Engineer: The target is a DUF1573 domain-containing protein: MKSKFVVGLLCWGLLFSCNTGKQETTTTDDPTKFPILKFDQPEVDLGKVTEGDTLLHRFAFKNTGNAPLVIQSASASCGCTVPVIPLKPIAPGDTSSLLVKFNSKNKVGANTKTVTVVSNTKPETTTVAFRVEVLETSTH

The starting binder is an antibody Fv: VH: QVQLVQSGAEVKKPGASVKVSCKAFGYTLTPYYIHWVRQAPGQGLEWVGWINFEKGETRYAQKFQGRVTMTRDTSISTAYMELSRLRSDDTAVYYCARHLAITPPAMKSWGQGTMVTVSS VL: DIQMTQSPSSVSASVGDRVTIACQASQYLEYSLNWYQQRPGKAPQLLIYAEMFLDSGVPSRFSGSGSGTDFTLTINSLQPEDFATYYCQQDYSYPFTFGGGTKLEIK

Co-folded model of the target and the binder:
Amino acid sequence: MKSKFVVGLLCWGLLFSCNTGKQETTTTDDPTKFPILKFDQPEVDLGKVTEGDTLLHRFAFKNTGNAPLVIQSASASCGCTVPVIPLKPIAPGDTSSLLVKFNSKNKVGANTKTVTVVSNTKPETTTVAFRVEVLETSTH
Amino acid sequence: QVQLVQSGAEVKKPGASVKVSCKAFGYTLTPYYIHWVRQAPGQGLEWVGWINFEKGETRYAQKFQGRVTMTRDTSISTAYMELSRLRSDDTAVYYCARHLAITPPAMKSWGQGTMVTVSS
Amino acid sequence: DIQMTQSPSSVSASVGDRVTIACQASQYLEYSLNWYQQRPGKAPQLLIYAEMFLDSGVPSRFSGSGSGTDFTLTINSLQPEDFATYYCQQDYSYPFTFGGGTKLEIK
Repeated sequence: MKSKFVVGLLCWGLLFSCNTGKQETTTTDDPTKFPILKFDQPEVDLGKVTEGDTLLHRFAFKNTGNAPLVIQSASASCGCTVPVIPLKPIAPGDTSSLLVKFNSKNKVGANTKTVTVVSNTKPETTTVAFRVEVLETSTH
Repeated sequence: QVQLVQSGAEVKKPGASVKVSCKAFGYTLTPYYIHWVRQAPGQGLEWVGWINFEKGETRYAQKFQGRVTMTRDTSISTAYMELSRLRSDDTAVYYCARHLAITPPAMKSWGQGTMVTVSS
Repeated sequence: DIQMTQSPSSVSASVGDRVTIACQASQYLEYSLNWYQQRPGKAPQLLIYAEMFLDSGVPSRFSGSGSGTDFTLTINSLQPEDFATYYCQQDYSYPFTFGGGTKLEIK
């Protein structure tokens, strides 16, 4: 009976989005429909901080395409940097943001960190970056 | 690492003003905001506003607009909150709290609080 | 103004228990929900910021979850020092607003 499951079976070519409510899909069969991930400032200089401070930065972006945008994952160039992605799809024309946490402990000096974002776009990877100078706290 | 130390308790009559100070100890080059949050006896927390310590810009909750003034003196790392035309329902502990300008406004470091009592 | 509704208003629990505190916002928040602990007679202390991140020095038995309008603070294996009042707070739009608090008492 599972093979006759009308709901969400997406039935190997049968195109069901049946019976338990709407089904939201990130796959499009229309080659003219595609999301576009556009960051407002994909590279930013966050200035100076004192060692030990935690930074949070929002990389704002917009879906400038014509299909729903799905952020699938994000990864950073070091463990000191933790990205957080929005979990719901972003409709065409809508905005959202990638949150990035940076721990400056033991990072005195110039820092450039990158975050790689994987999404349902083509190409599927997009990179953002920030620079920050971490200063020693109370040295003479 | 930063320690916020506030001025001592105040007893005021209705119609008076009070000015509470908040001195920051511990050096930072990171820009920051000083928030003021109050708590009436036995009650929850209420945000009053903030001051950008570097720039002097302020934002007040609408409820206090026209009665509150926040200032700072960068030479002594001290922020001030002045509340005028006091009434009995302004009786509360007033806290200062700091958030770093490069983070969302989570208030990480808090002063010990200043009790302001308004009574006739 | 964004209304923040906490539940329950109080909870009685024993050392070692797991406790869950709910917070609901009257509108959608994005990375804008914080949790504070306040022990009697003390200033609040930040526990969790941006919905999920523990402040430095906060024990791992604390965790924050949820998104949008519905958020949860979870305390696993309660310790004697955890008996306090807990507040959620949004920093999405002005004025910043707090939930009414949840008092966690020893059973």

Where do they meet?

Analyst: Mostly along target strands. VH covers Val49, Thr50 and Asp53 through Leu56, while VL reaches Leu56, Arg58, Val84 and the strand from Ser96 to Lys101. Binder residues always carry VH or VL here, and numbering is sequential along each chain. All structures and outcomes are predictions, with no measurements behind them.

Engineer: VH Pro105, in CDR-H3, has no stable target contact. Does mutating it to Asp affect binding?

Analyst: It seems to: predicted binding improves, and this variant becomes the parent for further mutations. The Asp only grazes Leu56, so contacts don't explain the gain.

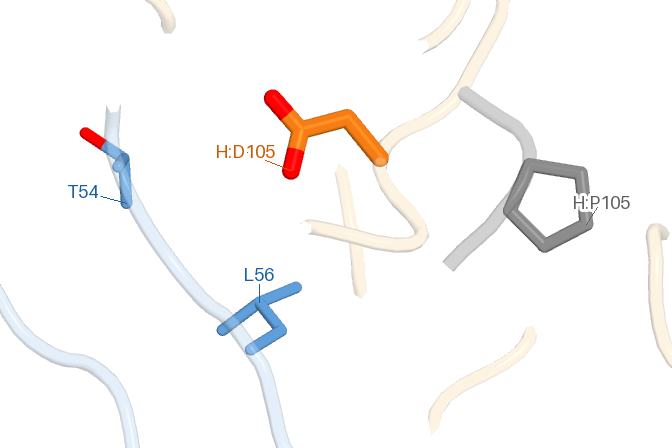
VH Pro105 to Asp near Thr54 and Leu56, with the old side chain gray, the new one orange and target residues blue. Dashes in these pictures mark polar contacts in a single prediction; the text goes by what most predictions agree on, which may be fewer bonds.

Engineer: VH Leu100, in CDR-H3, rests against Asp53. Tell me if Leu100 to Pro in VH compromises binding.

Analyst: Yes, severely, in the prediction. No reliable pose emerges, and the parent stays. Proline may both remove packing and constrain the loop.

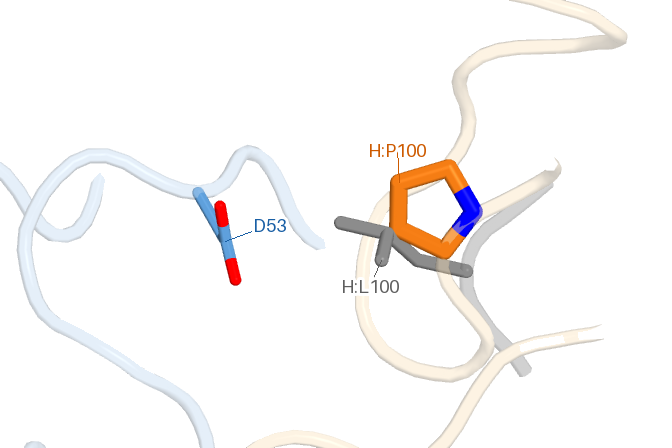
VH Leu100 to Pro beside Asp53.

Engineer: VL Glu30, in CDR-L1, hydrogen-bonds to Ser96 and Ser97, and through its backbone to Arg58. Is binding preserved, improved or reduced with Ser there?

Analyst: Greatly reduced, as modelled, with no dependable placement. Serine is probably too short to reach the target serines.

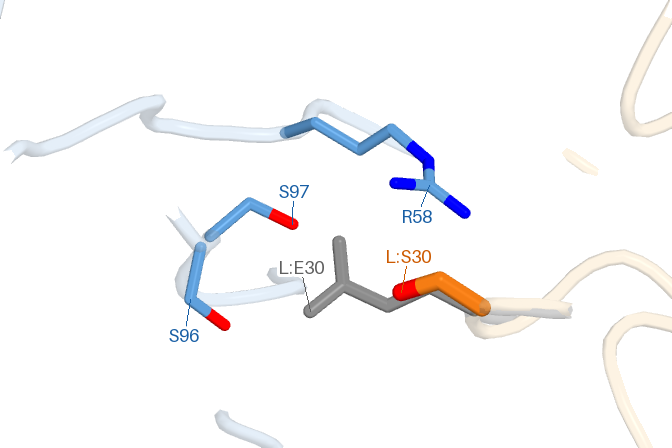
VL Glu30 to Ser, with Arg58, Ser96 and Ser97.

Engineer: Take VH Thr30 to Leu, VH Pro104 to Asp and VH Asp105 to Gly. The threonine, in CDR-H1, touches Val49 and hydrogen-bonds to Asp53 and the Thr50 backbone; the others brush Leu56. Does binding go down?

Analyst: Yes, predicted binding falls sharply, and the pose is uncertain. Lost threonine hydrogen bonds could contribute, but this variant can't separate the mutations.

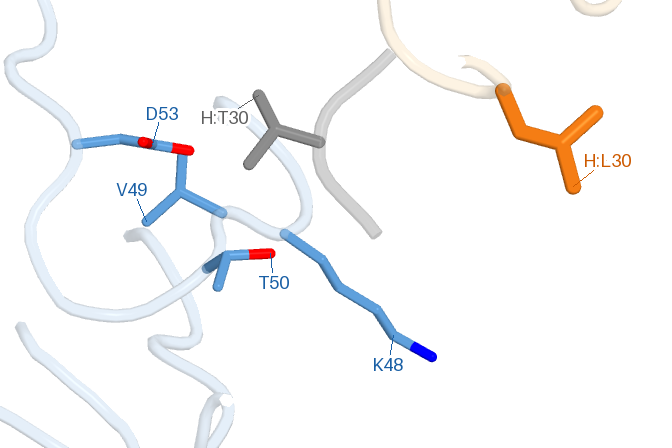
VH Thr30 to Leu near Val49, Thr50 and Asp53.

Engineer: Suppose the parent acquires VH Leu29 to His, VH Thr103 to Val and VL Tyr49 to His. The leucine contacts Leu135 and bonds through its backbone to Thr50, the threonine meets Thr54 and Leu55, and the framework tyrosine lies against Leu56. Which way would binding move?

Analyst: Far downward, most likely. Without a credible modelled complex, the damage can't be assigned among these sites.

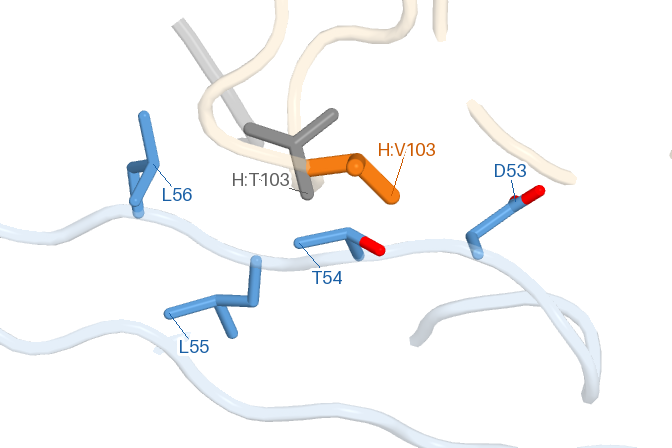
VH Thr103 to Val beside Thr54 and Leu55.

Engineer: Does combining VH Leu100 to Pro, VH Ile102 to Val and VH Thr103 to Ser affect binding? The first touches Asp53, the second Val49, and the third Thr54 and Leu55.

Analyst: It seems to: computed binding weakens greatly, with no settled pose. The proline is damaging alone, so it may suffice to explain this.

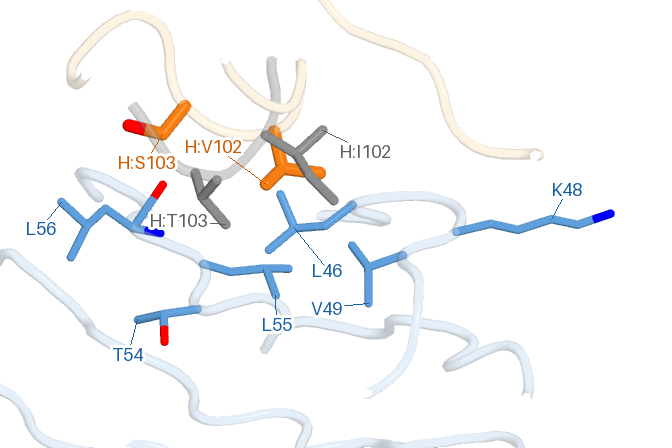
VH Ile102 to Val and VH Thr103 to Ser, with Val49, Thr54 and Leu55.

Engineer: Does VH Thr30 to Leu alone compromise binding, given the threonine's contacts with Val49, Thr50 and Asp53?

Analyst: Yes, the predicted loss is large, and the new contacts are unresolved. Leucine is bulkier and has no hydroxyl, which probably suits this partly polar spot poorly.

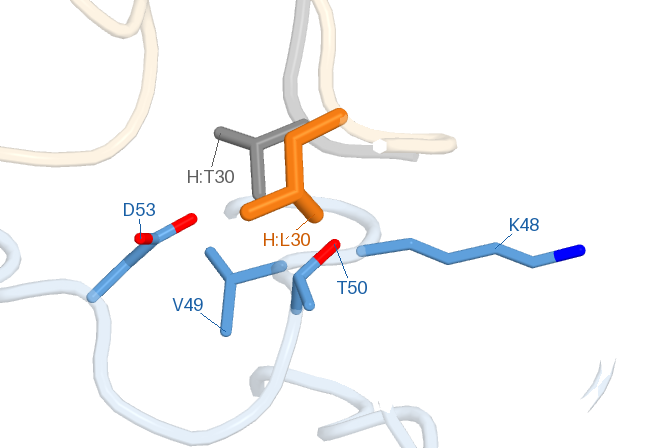
VH Thr30 to Leu among Lys48, Val49, Thr50 and Asp53.

Engineer: VL Ser32, in CDR-L1, hydrogen-bonds to Arg58. Is binding preserved, improved or reduced after mutation to Gln?

Analyst: Much reduced in the prediction, with no trustworthy pose. Glutamine can hydrogen-bond too, but its length may misplace the polar group.

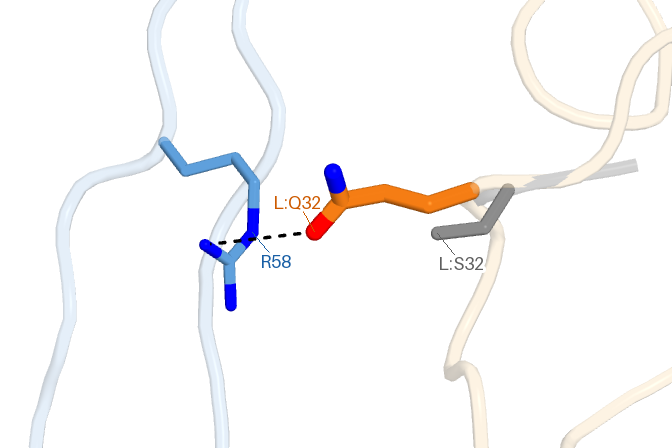
VL Ser32 to Gln beside Arg58.

Engineer: VH Leu29, in CDR-H1, has that Leu135 contact and backbone bond to Thr50. After mutation to Ser, does binding go down?

Analyst: Yes, it is predicted to drop steeply, leaving the placement unclear. Serine has the same backbone groups, so lost hydrophobic bulk is the likelier cause.

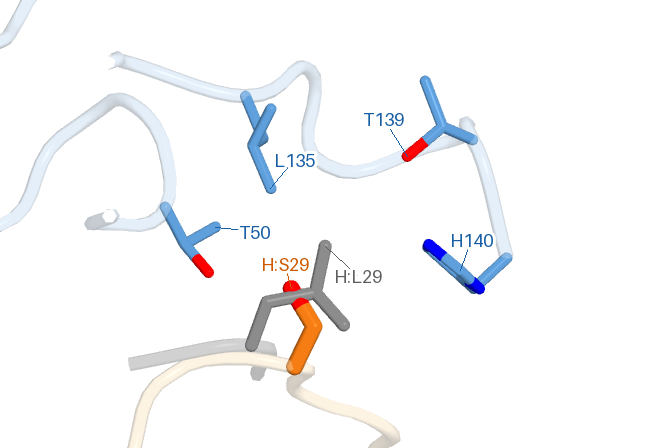
VH Leu29 to Ser near Thr50 and Leu135.

Engineer: If the parent acquires VH Leu100 to Arg, where the leucine meets Asp53, which way would binding move?

Analyst: Strongly downward, by the prediction. A salt bridge looks plausible, but no convincing complex forms. With both Arg and Pro faring poorly, leucine's shape and nonpolar character probably matter.

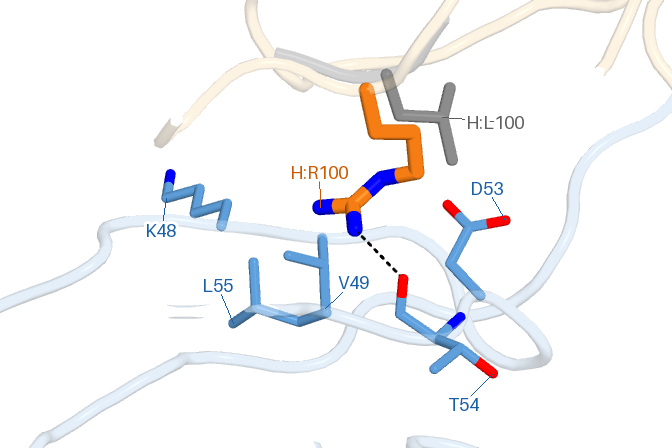
VH Leu100 to Arg, with Asp53, Thr54 and Leu55.

Engineer: Tell me whether VH Thr30 to Ser affects binding, again at Val49, Thr50 and Asp53.

Analyst: It seems to: modelled binding is far weaker, with no clear pose. Serine keeps the hydroxyl, so that alone is insufficient. Taken with the Leu variant, this suggests threonine's methyl and hydroxyl both help.

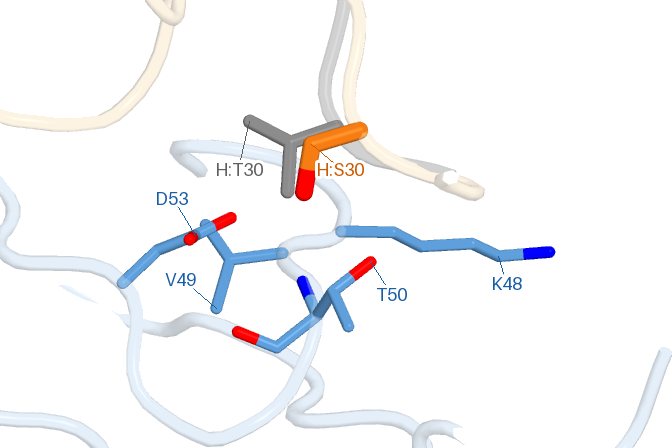
VH Thr30 to Ser near Val49, Thr50 and Asp53.

Engineer: VH Ile102, in CDR-H3, sits against Val49. Does Pro there compromise binding?

Analyst: Yes, heavily, as computed, and the binder finds no definite position. Proline may sacrifice hydrophobic contact, and it lacks the backbone NH that could pair with a target strand.

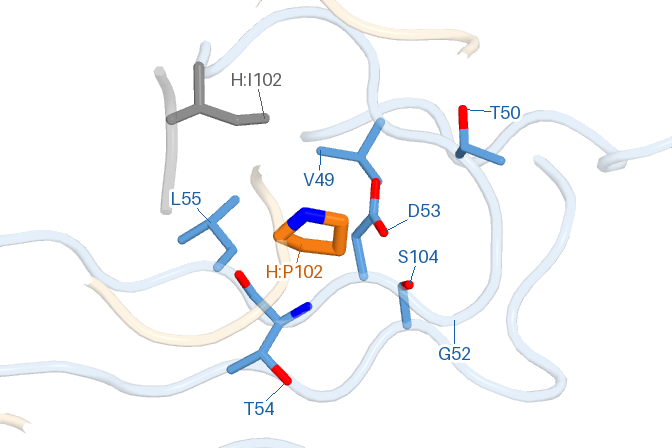
VH Ile102 to Pro, with Val49, Asp53 and Leu55.

Engineer: VL Phe53, in CDR-L2, lies against Val84 and Lys101. Is binding preserved, improved or reduced with Ile?

Analyst: Sharply reduced, in the prediction, without a reliable pose. Being hydrophobic seems insufficient; a flat ring may cover the valine and the lysine's carbon chain better.

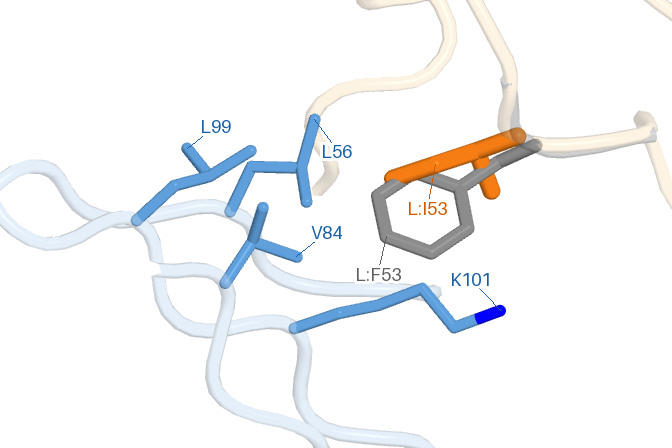
VL Phe53 to Ile beside Val84 and Lys101.

Engineer: Consider VH Thr28 to Ser, VH Thr103 to Ser and VL Met52 to Ile. The first hydrogen-bonds to Thr50, the second contacts Thr54 and Leu55, and the third, in CDR-L2, touches Val84. Does binding go down?

Analyst: No, predicted binding goes up, and this becomes the parent. VH Ser28 skims Thr50 and Asp53, VH Ser103 keeps the Leu55 contact, and VL Ile52 still meets Val84. These contacts don't explain the gain, and no single mutation can take credit.

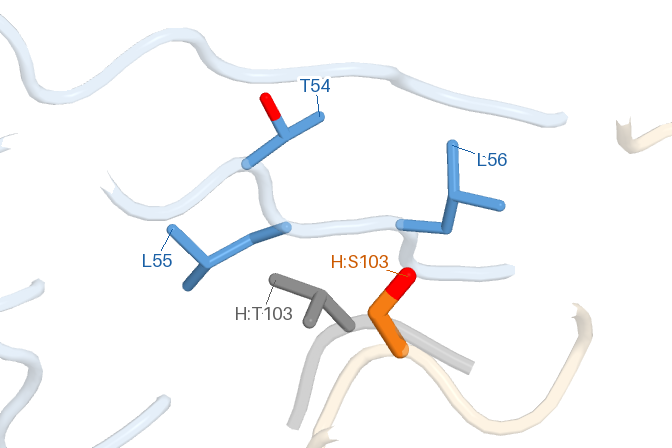
VH Thr103 to Ser, with Thr54, Leu55 and Leu56.

Engineer: Suppose this parent acquires VH Ala101 to Pro and VH Pro104 to Ile in CDR-H3, plus VL Asp91 to Tyr in CDR-L3. None consistently touches the target. Where would binding move?

Analyst: Far downward, most likely, with no dependable pose predicted. Moving prolines or adding a large ring could reshape the loops, though the cause isn't isolated.

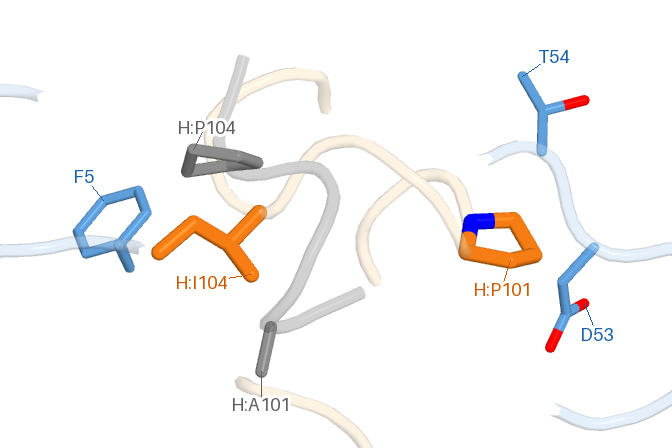
VH Ala101 to Pro and VH Pro104 to Ile, with Phe5, Asp53 and Thr54.

Engineer: VH Pro31, in CDR-H1, only grazes Lys48. Does mutating it to Leu affect binding?

Analyst: It seems to: predicted binding improves greatly, making this the parent. The leucine packs against Lys48 and Val49, and the pose shifts. VH Tyr32 now touches and hydrogen-bonds to Asp53, which VH Ala101 also meets. Meanwhile VH Leu29 releases Thr50 and Leu135, and VH Thr30 leaves Val49. A larger nonpolar side chain and a freer backbone probably let the loop settle differently.

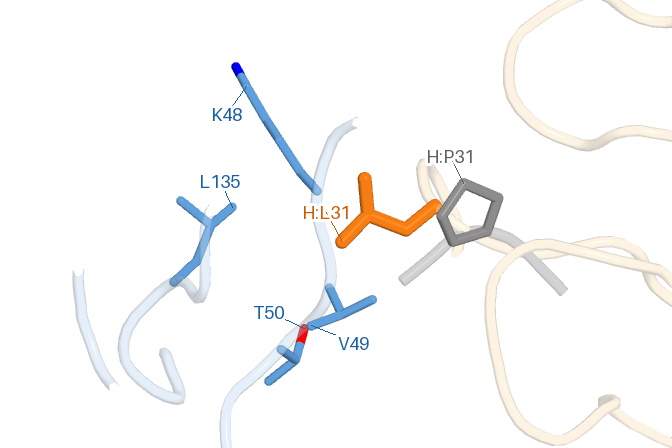
VH Pro31 to Leu near Lys48, Val49, Thr50 and Leu135.

Engineer: Take VH Tyr32 to His, VL Ser32 to Ile and VL Tyr49 to Met. The first bonds to Asp53, the second now just brushes Arg58, and the third contacts Thr54, Leu56 and Lys101. Is binding compromised?

Analyst: Yes, severely, as modelled, and the pose is unresolved. Losing the tyrosines may strip packing from both chains, but the individual effects are unknown.

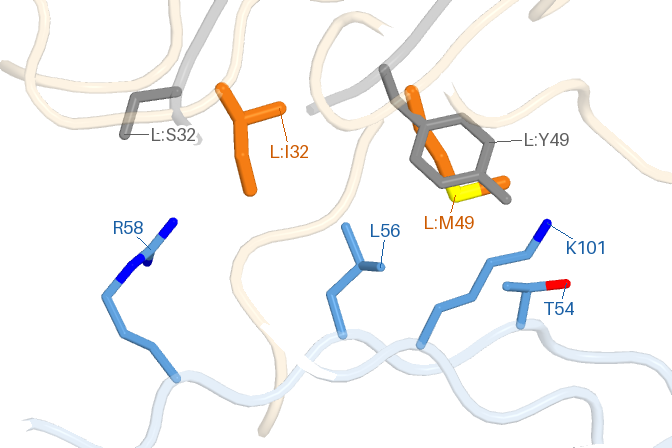
VL Tyr49 to Met and VL Ser32 to Ile, with Thr54, Leu56, Arg58 and Lys101.

Engineer: Which design is best overall?

Analyst: The one carrying VH Ser28, VH Leu31, VH Ser103, VH Asp105 and VL Ile52. It is predicted to bind far better than the start, with a confidently modelled interface: VH: QVQLVQSGAEVKKPGASVKVSCKAFGYSLTLYYIHWVRQAPGQGLEWVGWINFEKGETRYAQKFQGRVTMTRDTSISTAYMELSRLRSDDTAVYYCARHLAISPDAMKSWGQGTMVTVSS VL: DIQMTQSPSSVSASVGDRVTIACQASQYLEYSLNWYQQRPGKAPQLLIYAEIFLDSGVPSRFSGSGSGTDFTLTINSLQPEDFATYYCQQDYSYPFTFGGGTKLEIK

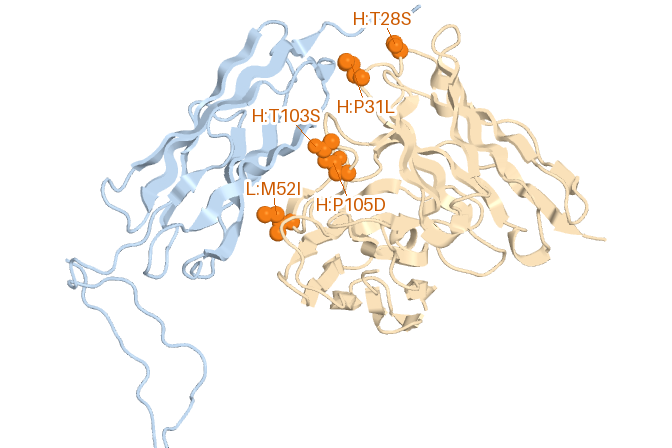
The final complex, with the target pale blue, the binder pale orange and side chains that differ from the start as orange spheres.

Engineer: What does this target want from a binder?

Analyst: The predictions favor aliphatic side chains over Lys48, Val49, Leu55 and Leu56, supplied by VH Leu31, VH Leu100, VH Ala101 and VH Ile102. Asp53 takes polar partners: a hydrogen bond from VH Tyr32 and a salt bridge from VH Arg98.

On the VL side, they favor a long polar residue, VL Glu30, reaching Ser96 and Ser97, with aromatic rings nearby. VL Tyr31 lies against Arg58, Val84, Ser97 and Leu99 and bonds to the target backbone. VL Tyr49 covers Thr54, Leu56 and Lys101, and VL Phe53 covers Val82, Val84 and Lys101.

They disfavor proline at VH 100 or 102, arginine at VH 100, serine at VL 30, glutamine at VL 32 and isoleucine at VL 53. VH Leu29 and VH Thr30 also resist the replacements tried, though that evidence predates the shift in pose.